# Side-chain swaps in a nanobody against a PemK/MazF family toxin

The surface covered by the binder combines a short strand, its flanking loops and a neighbouring helical face of a bacterial type II toxin-antitoxin system PemK/MazF family toxin. The binder is a 119-residue nanobody that meets this patch with its CDR loops and part of its framework. All structures and binding outcomes here are computed predictions, not measurements.

Target: MNRGDIVLMTFPFSDLSTTKVRPALVLSSFNSNEQDMIVALISSNTRRELLSSDFLLNQTHIDFSKTGLKSESVFRMSKLHNLNKSLAKRRIGKVSDLFMNELEMKLRIALGVK

Starting nanobody: QVKLEESGGGLVQAGRSLRLSCAASEHFNINYELGWFRQAPGKERESVAVISGIGGLTSYADSVKGRFTISRDNAKKTLYLQMNSLKPEDTAVYYCAAYSNSRPGSESWGQGTQVTVSS

Folding the sequences together gives this model.
Amino acid sequence: MNRGDIVLMTFPFSDLSTTKVRPALVLSSFNSNEQDMIVALISSNTRRELLSSDFLLNQTHIDFSKTGLKSESVFRMSKLHNLNKSLAKRRIGKVSDLFMNELEMKLRIALGVK
Amino acid sequence: QVKLEESGGGLVQAGRSLRLSCAASEHFNINYELGWFRQAPGKERESVAVISGIGGLTSYADSVKGRFTISRDNAKKTLYLQMNSLKPEDTAVYYCAAYSNSRPGSESWGQGTQVTVSS
């Protein structure tokens, strides 16, 4: 699991017995000994209010097909999680370096950094 | 809703150049993703080049890398496609498109401009 990978994650909600999984973007580039990774939530619900730090990925984006996402999706750069790598079921795709630069600009907005 | 209008198409000999323009009805803010697409007869529309609203980051289809250059002039509300070393297989209707990465349903397309490359 490397920075820029899109992975299906099992999110640990205390009261859920479901096996439902959500896509997430791997942001961390820790060394191979680290068991945790930092991810940003990806949501298929595009009708929700978008934050200034959200990125809407439309099917017309040249990198859409590389992501493995099935439909128009929102990268929620303010929804960060530090999760164990074992919660990742599989990699479904990746973002290009150019697309990662776009997402990093949104991340800076989310974190309040220049 | 931004309105887009392409111009600069025409008939051109292989090996020559054309520059397409796409005029917008309003300024593009930092969140707009802009692109050129093309559709040849009997084929599906394909992405040619995109440029981000942030910093001018670009990406190209493999078939046009090194020959085509996308650019934008925000003051003039215009998107450009410089097409060099044109080939007959570049013959298509060229469309500009825009959407906001912060607003669902913002996608807008021009009506297209014909580019025909003769051998």
């Amino acid at each position: 699991m490397n920075r820029g990978d899109i992975v299906l994650m099992t999110f640990p909600f205390s009261d859920l017995s479901t096996t439902k999984v959500r896509p997430a973007l791997v942001l961390s580039s820790f060394n191979s000994n680290e068991q945790d990774m930092i991810v940003a939530l990806i949501s298929s619900n595009t009708r929700r209010e978008l934050l200034s730090s959200d990125f809407l990925l439309n099917q017309t984006h040249i990198d859409f097909s590389k992501t493995g996402l099935k439909s128009e999706s929102v990268f929620r750069m303010s929804k960060l999680h530090n999760l164990n790598k074992s919660l990742a079921k599989r990699r479904i795709g990746k973002v290009s370096d150019l697309f990662m630069n776009e997402l990093e600009m949104k991340l800076r907005i989310a974190l309040g950094v220049k | 809703q931004v309105k887009l209008e392409e111009s600069g198409g025409g008939l051109v000999q292989a090996g020559r150049s054309l520059r397409l323009s796409c005029a917008a009805s309003e300024h593009f803010n930092i969140n707009y993703e802009l692109g050129w697409f093309r559709q040849a007869p009997g084929k599906e529309r394909e992405s040619v080049a995109v440029i981000s609203g942030i910093g001018g980051l670009t990406s190209y289809a493999d078939s046009v890398k090194g020959r085509f250059t996308i650019s934008r002039d925000n003051a003039k509300k215009t998107l450009y496609l410089q097409m060099n070393s044109l080939k007959p297989e570049d013959t298509a209707v060229y469309y500009c498109a825009a959407y906001s990465n912060s607003r669902p349903g913002s996608e807008s397309w021009g009506q297209g401009t014909q580019v025909t490359v003769s051998s």

Numbering is sequential along each chain, without an antibody scheme. Every swap is in the binder, and each mutant is compared with the running best, initially the starting design.

## 1. S59→T and Y99→L

In silico, affinity declines with S59→T and Y99→L, and the mutant cannot be placed reliably. Before the swaps, binder S59 in CDR2 rests on target I62, while Y99 in CDR3 hydrogen-bonds to the backbone of target L56 and N58. Leucine's side chain cannot make such bonds, a plausible cause, although the swaps are not separated.

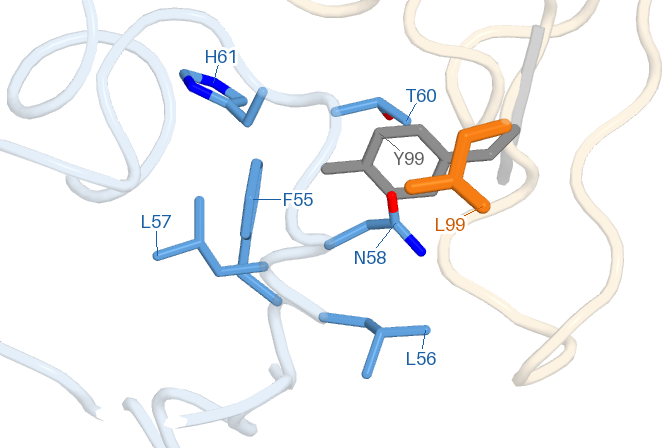
Y99→L laid onto the earlier pose near target L56 and N58, with the old side chain gray, the new one orange and target residues blue. Each close-up shows one of several predicted models, with close polar atoms joined by dashes; the text counts only contacts that most of the models share.

## 2. S102→L

The S102→L mutant shows better predicted binding. In CDR3, serine only grazes target L50, whereas leucine packs against target S52 and D54, and binder P104 gains contact with target T46. The larger nonpolar side chain probably fills space that serine leaves open. This mutant becomes the running best.

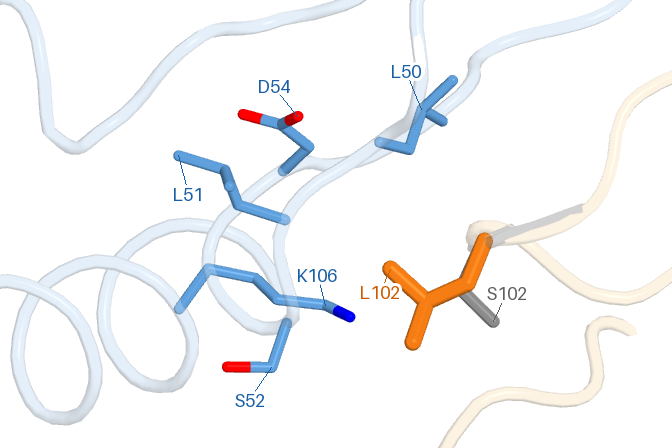
S102→L beside target L50, S52 and D54.

## 3. L102→N

The predicted outlook for L102→N is strongly negative. Leucine's packing on target S52 and D54 gives way to an uncertain binding arrangement. Asparagine is similar in size but polar, which suggests that nonpolar character matters here despite the polar neighbours. Leucine stays.

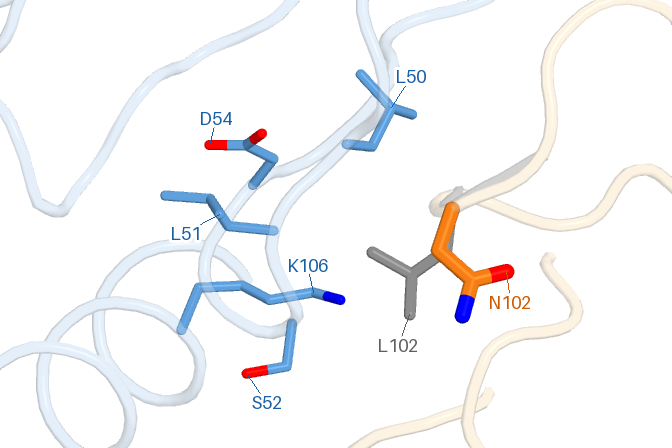
L102→N beside target S52 and D54.

## 4. S100→N

The computed call for S100→N is essentially no change. Both side chains at this CDR3 position merely brush target L56, so the amide apparently has little to engage. Serine is retained.

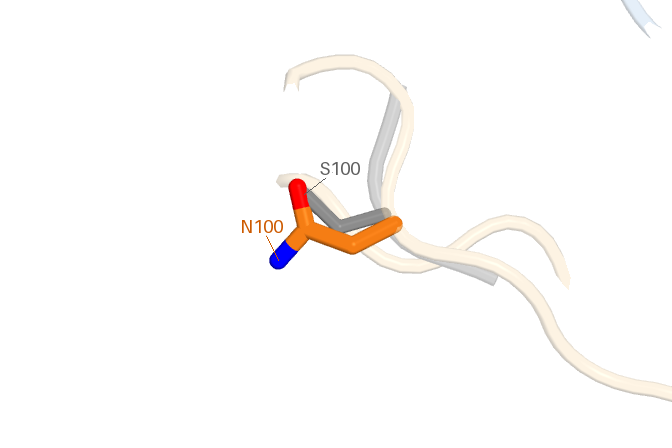
S100→N, with no target residue close enough to be drawn.

## 5. N31→F

With N31→F installed, the nanobody is expected to be an inferior binder. In CDR1, asparagine hydrogen-bonds to target K106, while phenylalanine makes only glancing contact with target S52 and K106. New packing of binder S59 on target L98 seems not to offset the lost bond, and the swap is dropped.

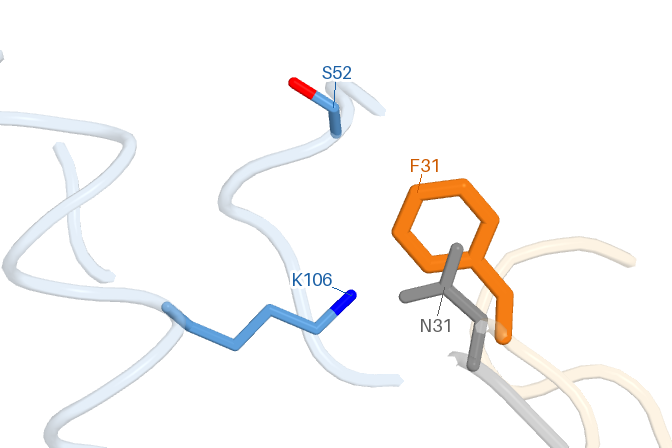
N31→F near target S52 and K106.

## 6. Y99→F

Introducing Y99→F sharply decreases predicted affinity and leaves no dependable model of the complex. In the running best, tyrosine hydrogen-bonds to the backbone of target L56 and packs on target N58. Phenylalanine lacks only the hydroxyl, pointing to that group as an anchor. Tyrosine stays.

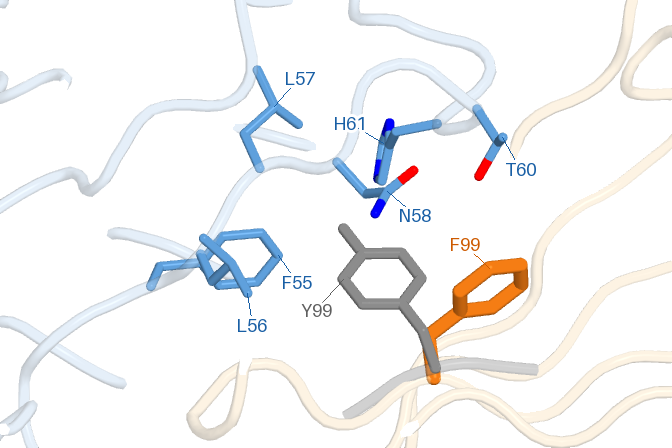
Y99→F near target L56 and N58.

## 7. I54→Y and S59→R

Modelled affinity improves with the CDR2 swaps I54→Y and S59→R. Tyrosine packs on target M105, as isoleucine does. Arginine keeps serine's contact with target I62, extends to target L98 and forms a salt bridge with target D63. A long, positive side chain plausibly suits this mixed hydrophobic and acidic patch, but neither swap can be credited alone. Both are carried forward.

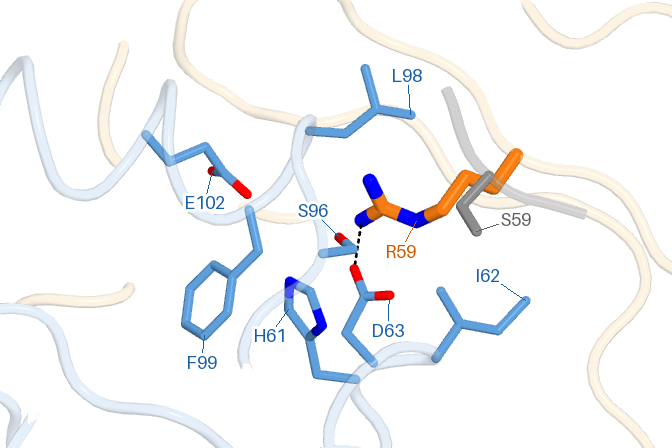
S59→R among target I62, D63 and L98.

## 8. S100→P

The S100→P mutant shows far poorer predicted binding, with its position on the target unresolved. Serine's faint contact with target L56 does not explain this. Since asparagine is tolerated, proline's constrained backbone may distort CDR3 between binder Y99 and N101, both of which hydrogen-bond to the target. The swap is discarded.

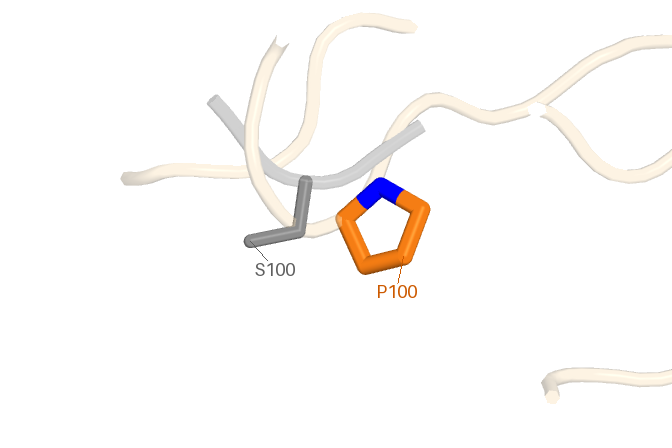
S100→P laid onto the earlier pose, with no target residue near enough to draw.

## 9. V50→M

For V50→M, the computed outlook is positive. Valine in CDR2 contacts target I62, and methionine lies against both target H61 and I62. Its longer, flexible, nonpolar side chain may fit this loop more snugly. The mutant becomes the running best.

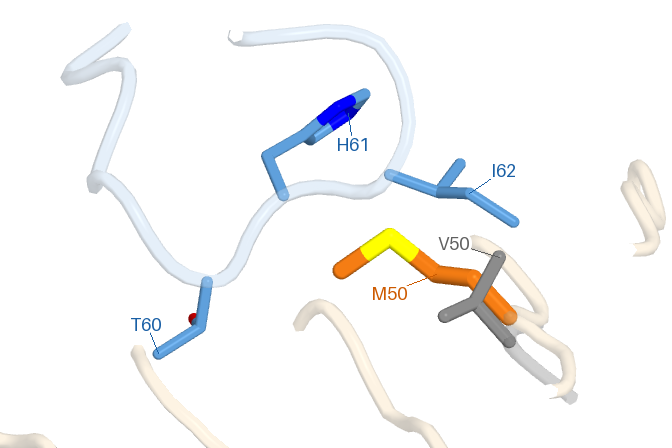
V50→M against target H61 and I62.

## 10. G55→R and E107→L

The predicted call for G55→R with E107→L is a gain. In CDR2, glycine has no persistent target contact, whereas arginine hydrogen-bonds to target N101. In CDR3, leucine gives up glutamate's hydrogen bond to target N58 and only skims target N58 and T60.

Elsewhere, binder I30 now packs on target M105, binder Y54 packs on target E102, and binder E33 hydrogen-bonds to target H61. The benefit may come from this broader settling and cannot be assigned to either swap. Both are kept.

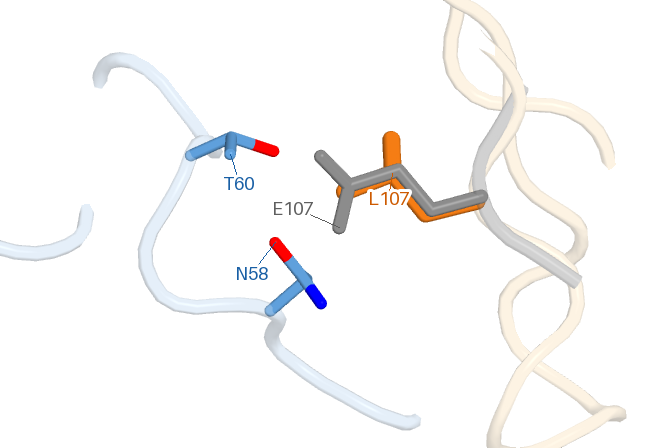
E107→L near target N58 and T60.

## 11. L57→H and N101→K

With L57→H and N101→K installed, the nanobody is predicted to be a much inferior binder, with no trustworthy placement. Beforehand, binder L57 in CDR2 packs on target L98. Binder N101 in CDR3 packs on target F55, pairs backbone to backbone with target L56 and hydrogen-bonds to target K106. Lysine could repel K106, and histidine may suit L98 less well, so either could be responsible. Neither is kept.

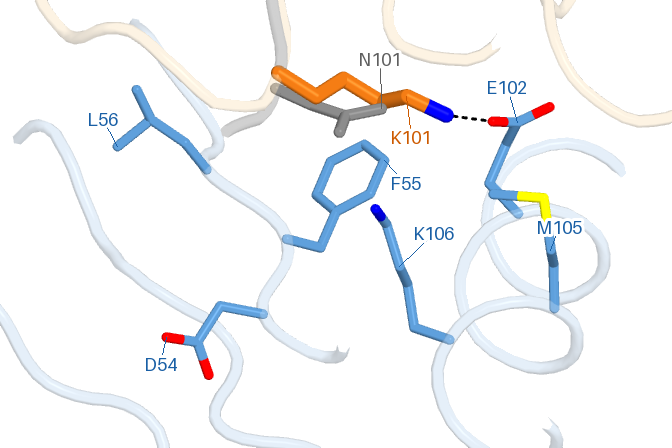
N101→K near target F55, L56 and K106.

## 12. R59→K and P104→G

Introducing R59→K and P104→G greatly decreases computed affinity, and the binding geometry becomes uncertain. In the running best, binder R59 packs on target I62 and L98 and forms salt bridges with target D63 and E102. Binder P104 in CDR3 sits on target T46, L50 and L56. Lysine preserves the charge but not arginine's forked head, while glycine removes a packing ring and loosens the loop. Either could matter, and both are dropped.

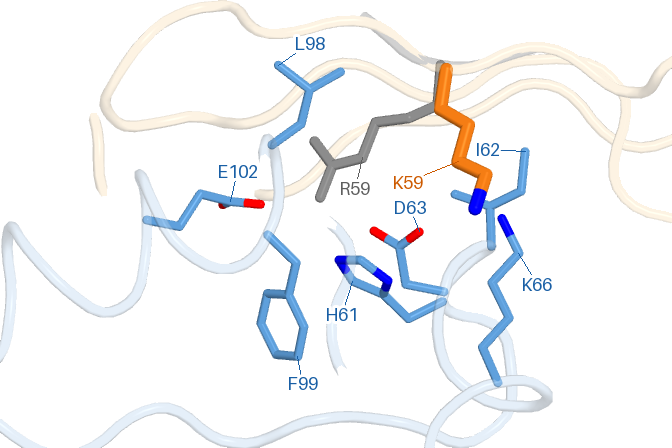
R59→K laid onto the earlier pose near target I62, D63, L98 and E102.

## 13. N31→Y and T58→W

In silico, affinity falls with N31→Y and T58→W. Tyrosine loses asparagine's hydrogen bond to target K106, and tryptophan in CDR2, like threonine, scarcely reaches target L98. Binder L107 gains packing on target T60, but the contacts that binder I30, E33 and Y54 acquired in mutant 10 disappear. The result echoes N31→F, although T58→W may contribute. The running best is unchanged.

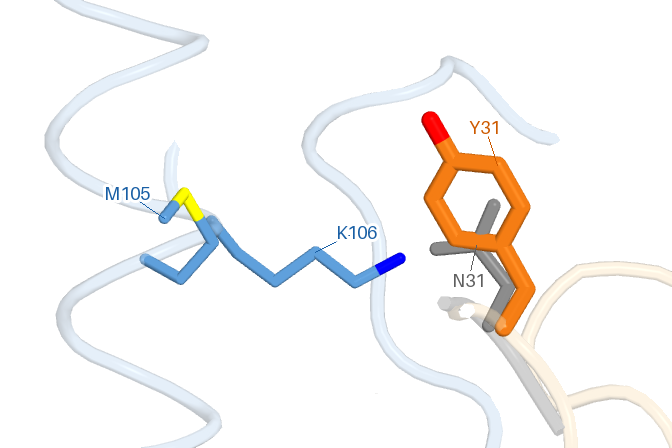
N31→Y near target M105 and K106.

## 14. Y99→S and L102→F

The mutant with Y99→S and L102→F shows much poorer predicted binding and cannot be positioned with confidence. Serine has a hydroxyl but is probably too short to reproduce tyrosine's bonding and packing at target L56 and N58. Phenylalanine may also fit target S52 and D54 less well than leucine, though its effect is not isolated. Neither swap is retained.

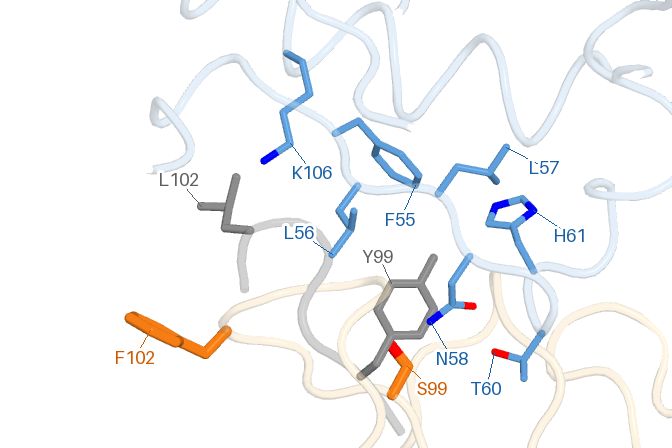
Y99→S and L102→F near target L56, N58 and K106.

## 15. Y99→F and P104→F

The modelled outlook for Y99→F with P104→F is strongly negative, and no reliable arrangement emerges. The swaps remove tyrosine's hydroxyl beside target L56 and N58 and replace the proline resting on target T46, L50 and L56. Y99→F alone causes a large predicted loss in mutant 6, so little can be inferred about P104→F. Both are discarded.

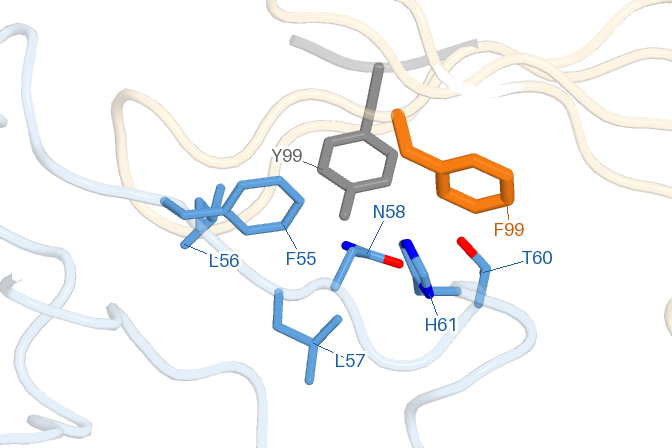
Y99→F laid onto the earlier pose near target L56 and N58.

## 16. M50→V and L102→T

The computed call for M50→V with L102→T is a loss. Threonine only skims target L50, L51, S52, D54 and K106, where leucine packs on S52 and D54. Valine here contacts both target H61 and I62, so reaching H61 may not fully explain methionine's earlier advantage. Binder Y99 gains packing on target H61, while binder R55 loses its bond to target N101. Both swaps may contribute, and neither is kept.

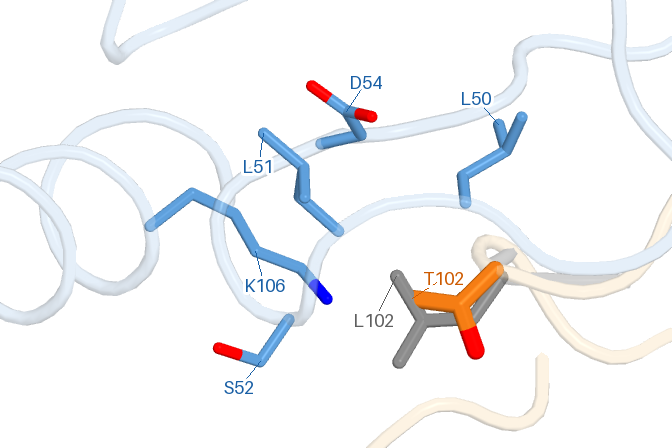
L102→T near target L50, S52 and D54.

## The final design and what the target favors

The overall best is mutant 10, which carries V50→M, I54→Y, G55→R, S59→R, S102→L and E107→L. It is predicted to bind far better than the starting nanobody, with a confidently modelled interface.

Final nanobody: QVKLEESGGGLVQAGRSLRLSCAASEHFNINYELGWFRQAPGKERESVAMISGYRGLTRYADSVKGRFTISRDNAKKTLYLQMNSLKPEDTAVYYCAAYSNLRPGSLSWGQGTQVTVSS

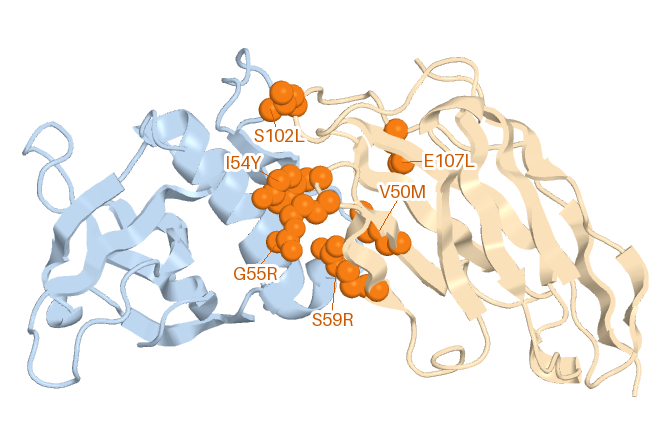
The whole final complex, with the target pale blue, the binder pale orange and side chains that differ from the start as orange spheres.

Along the target's strand and loops, the predictions favor a CDR3 with tyrosine at 99, bonding to the backbone of target L56 and N58, and leucine at 102, packing on target S52 and D54. They also favor asparagine at binder 31, bonding to target K106, and methionine at binder 50, against target H61 and I62. Binder N101 and P104 appear worth preserving, although each is changed only alongside another swap.

On the helical face, the favored design uses long CDR2 side chains. Binder R59 pairs with target D63 and E102, binder R55 bonds to target N101, and binder Y54 packs on target M105 and bonds to target R108. These residues arrive in paired swaps, so their individual value is uncertain.

The predictions disfavor removing the tyrosine hydroxyl at binder 99, placing proline at 100, using a small or polar side chain at 102, and trading the hydrogen bond at 31 for an aromatic ring.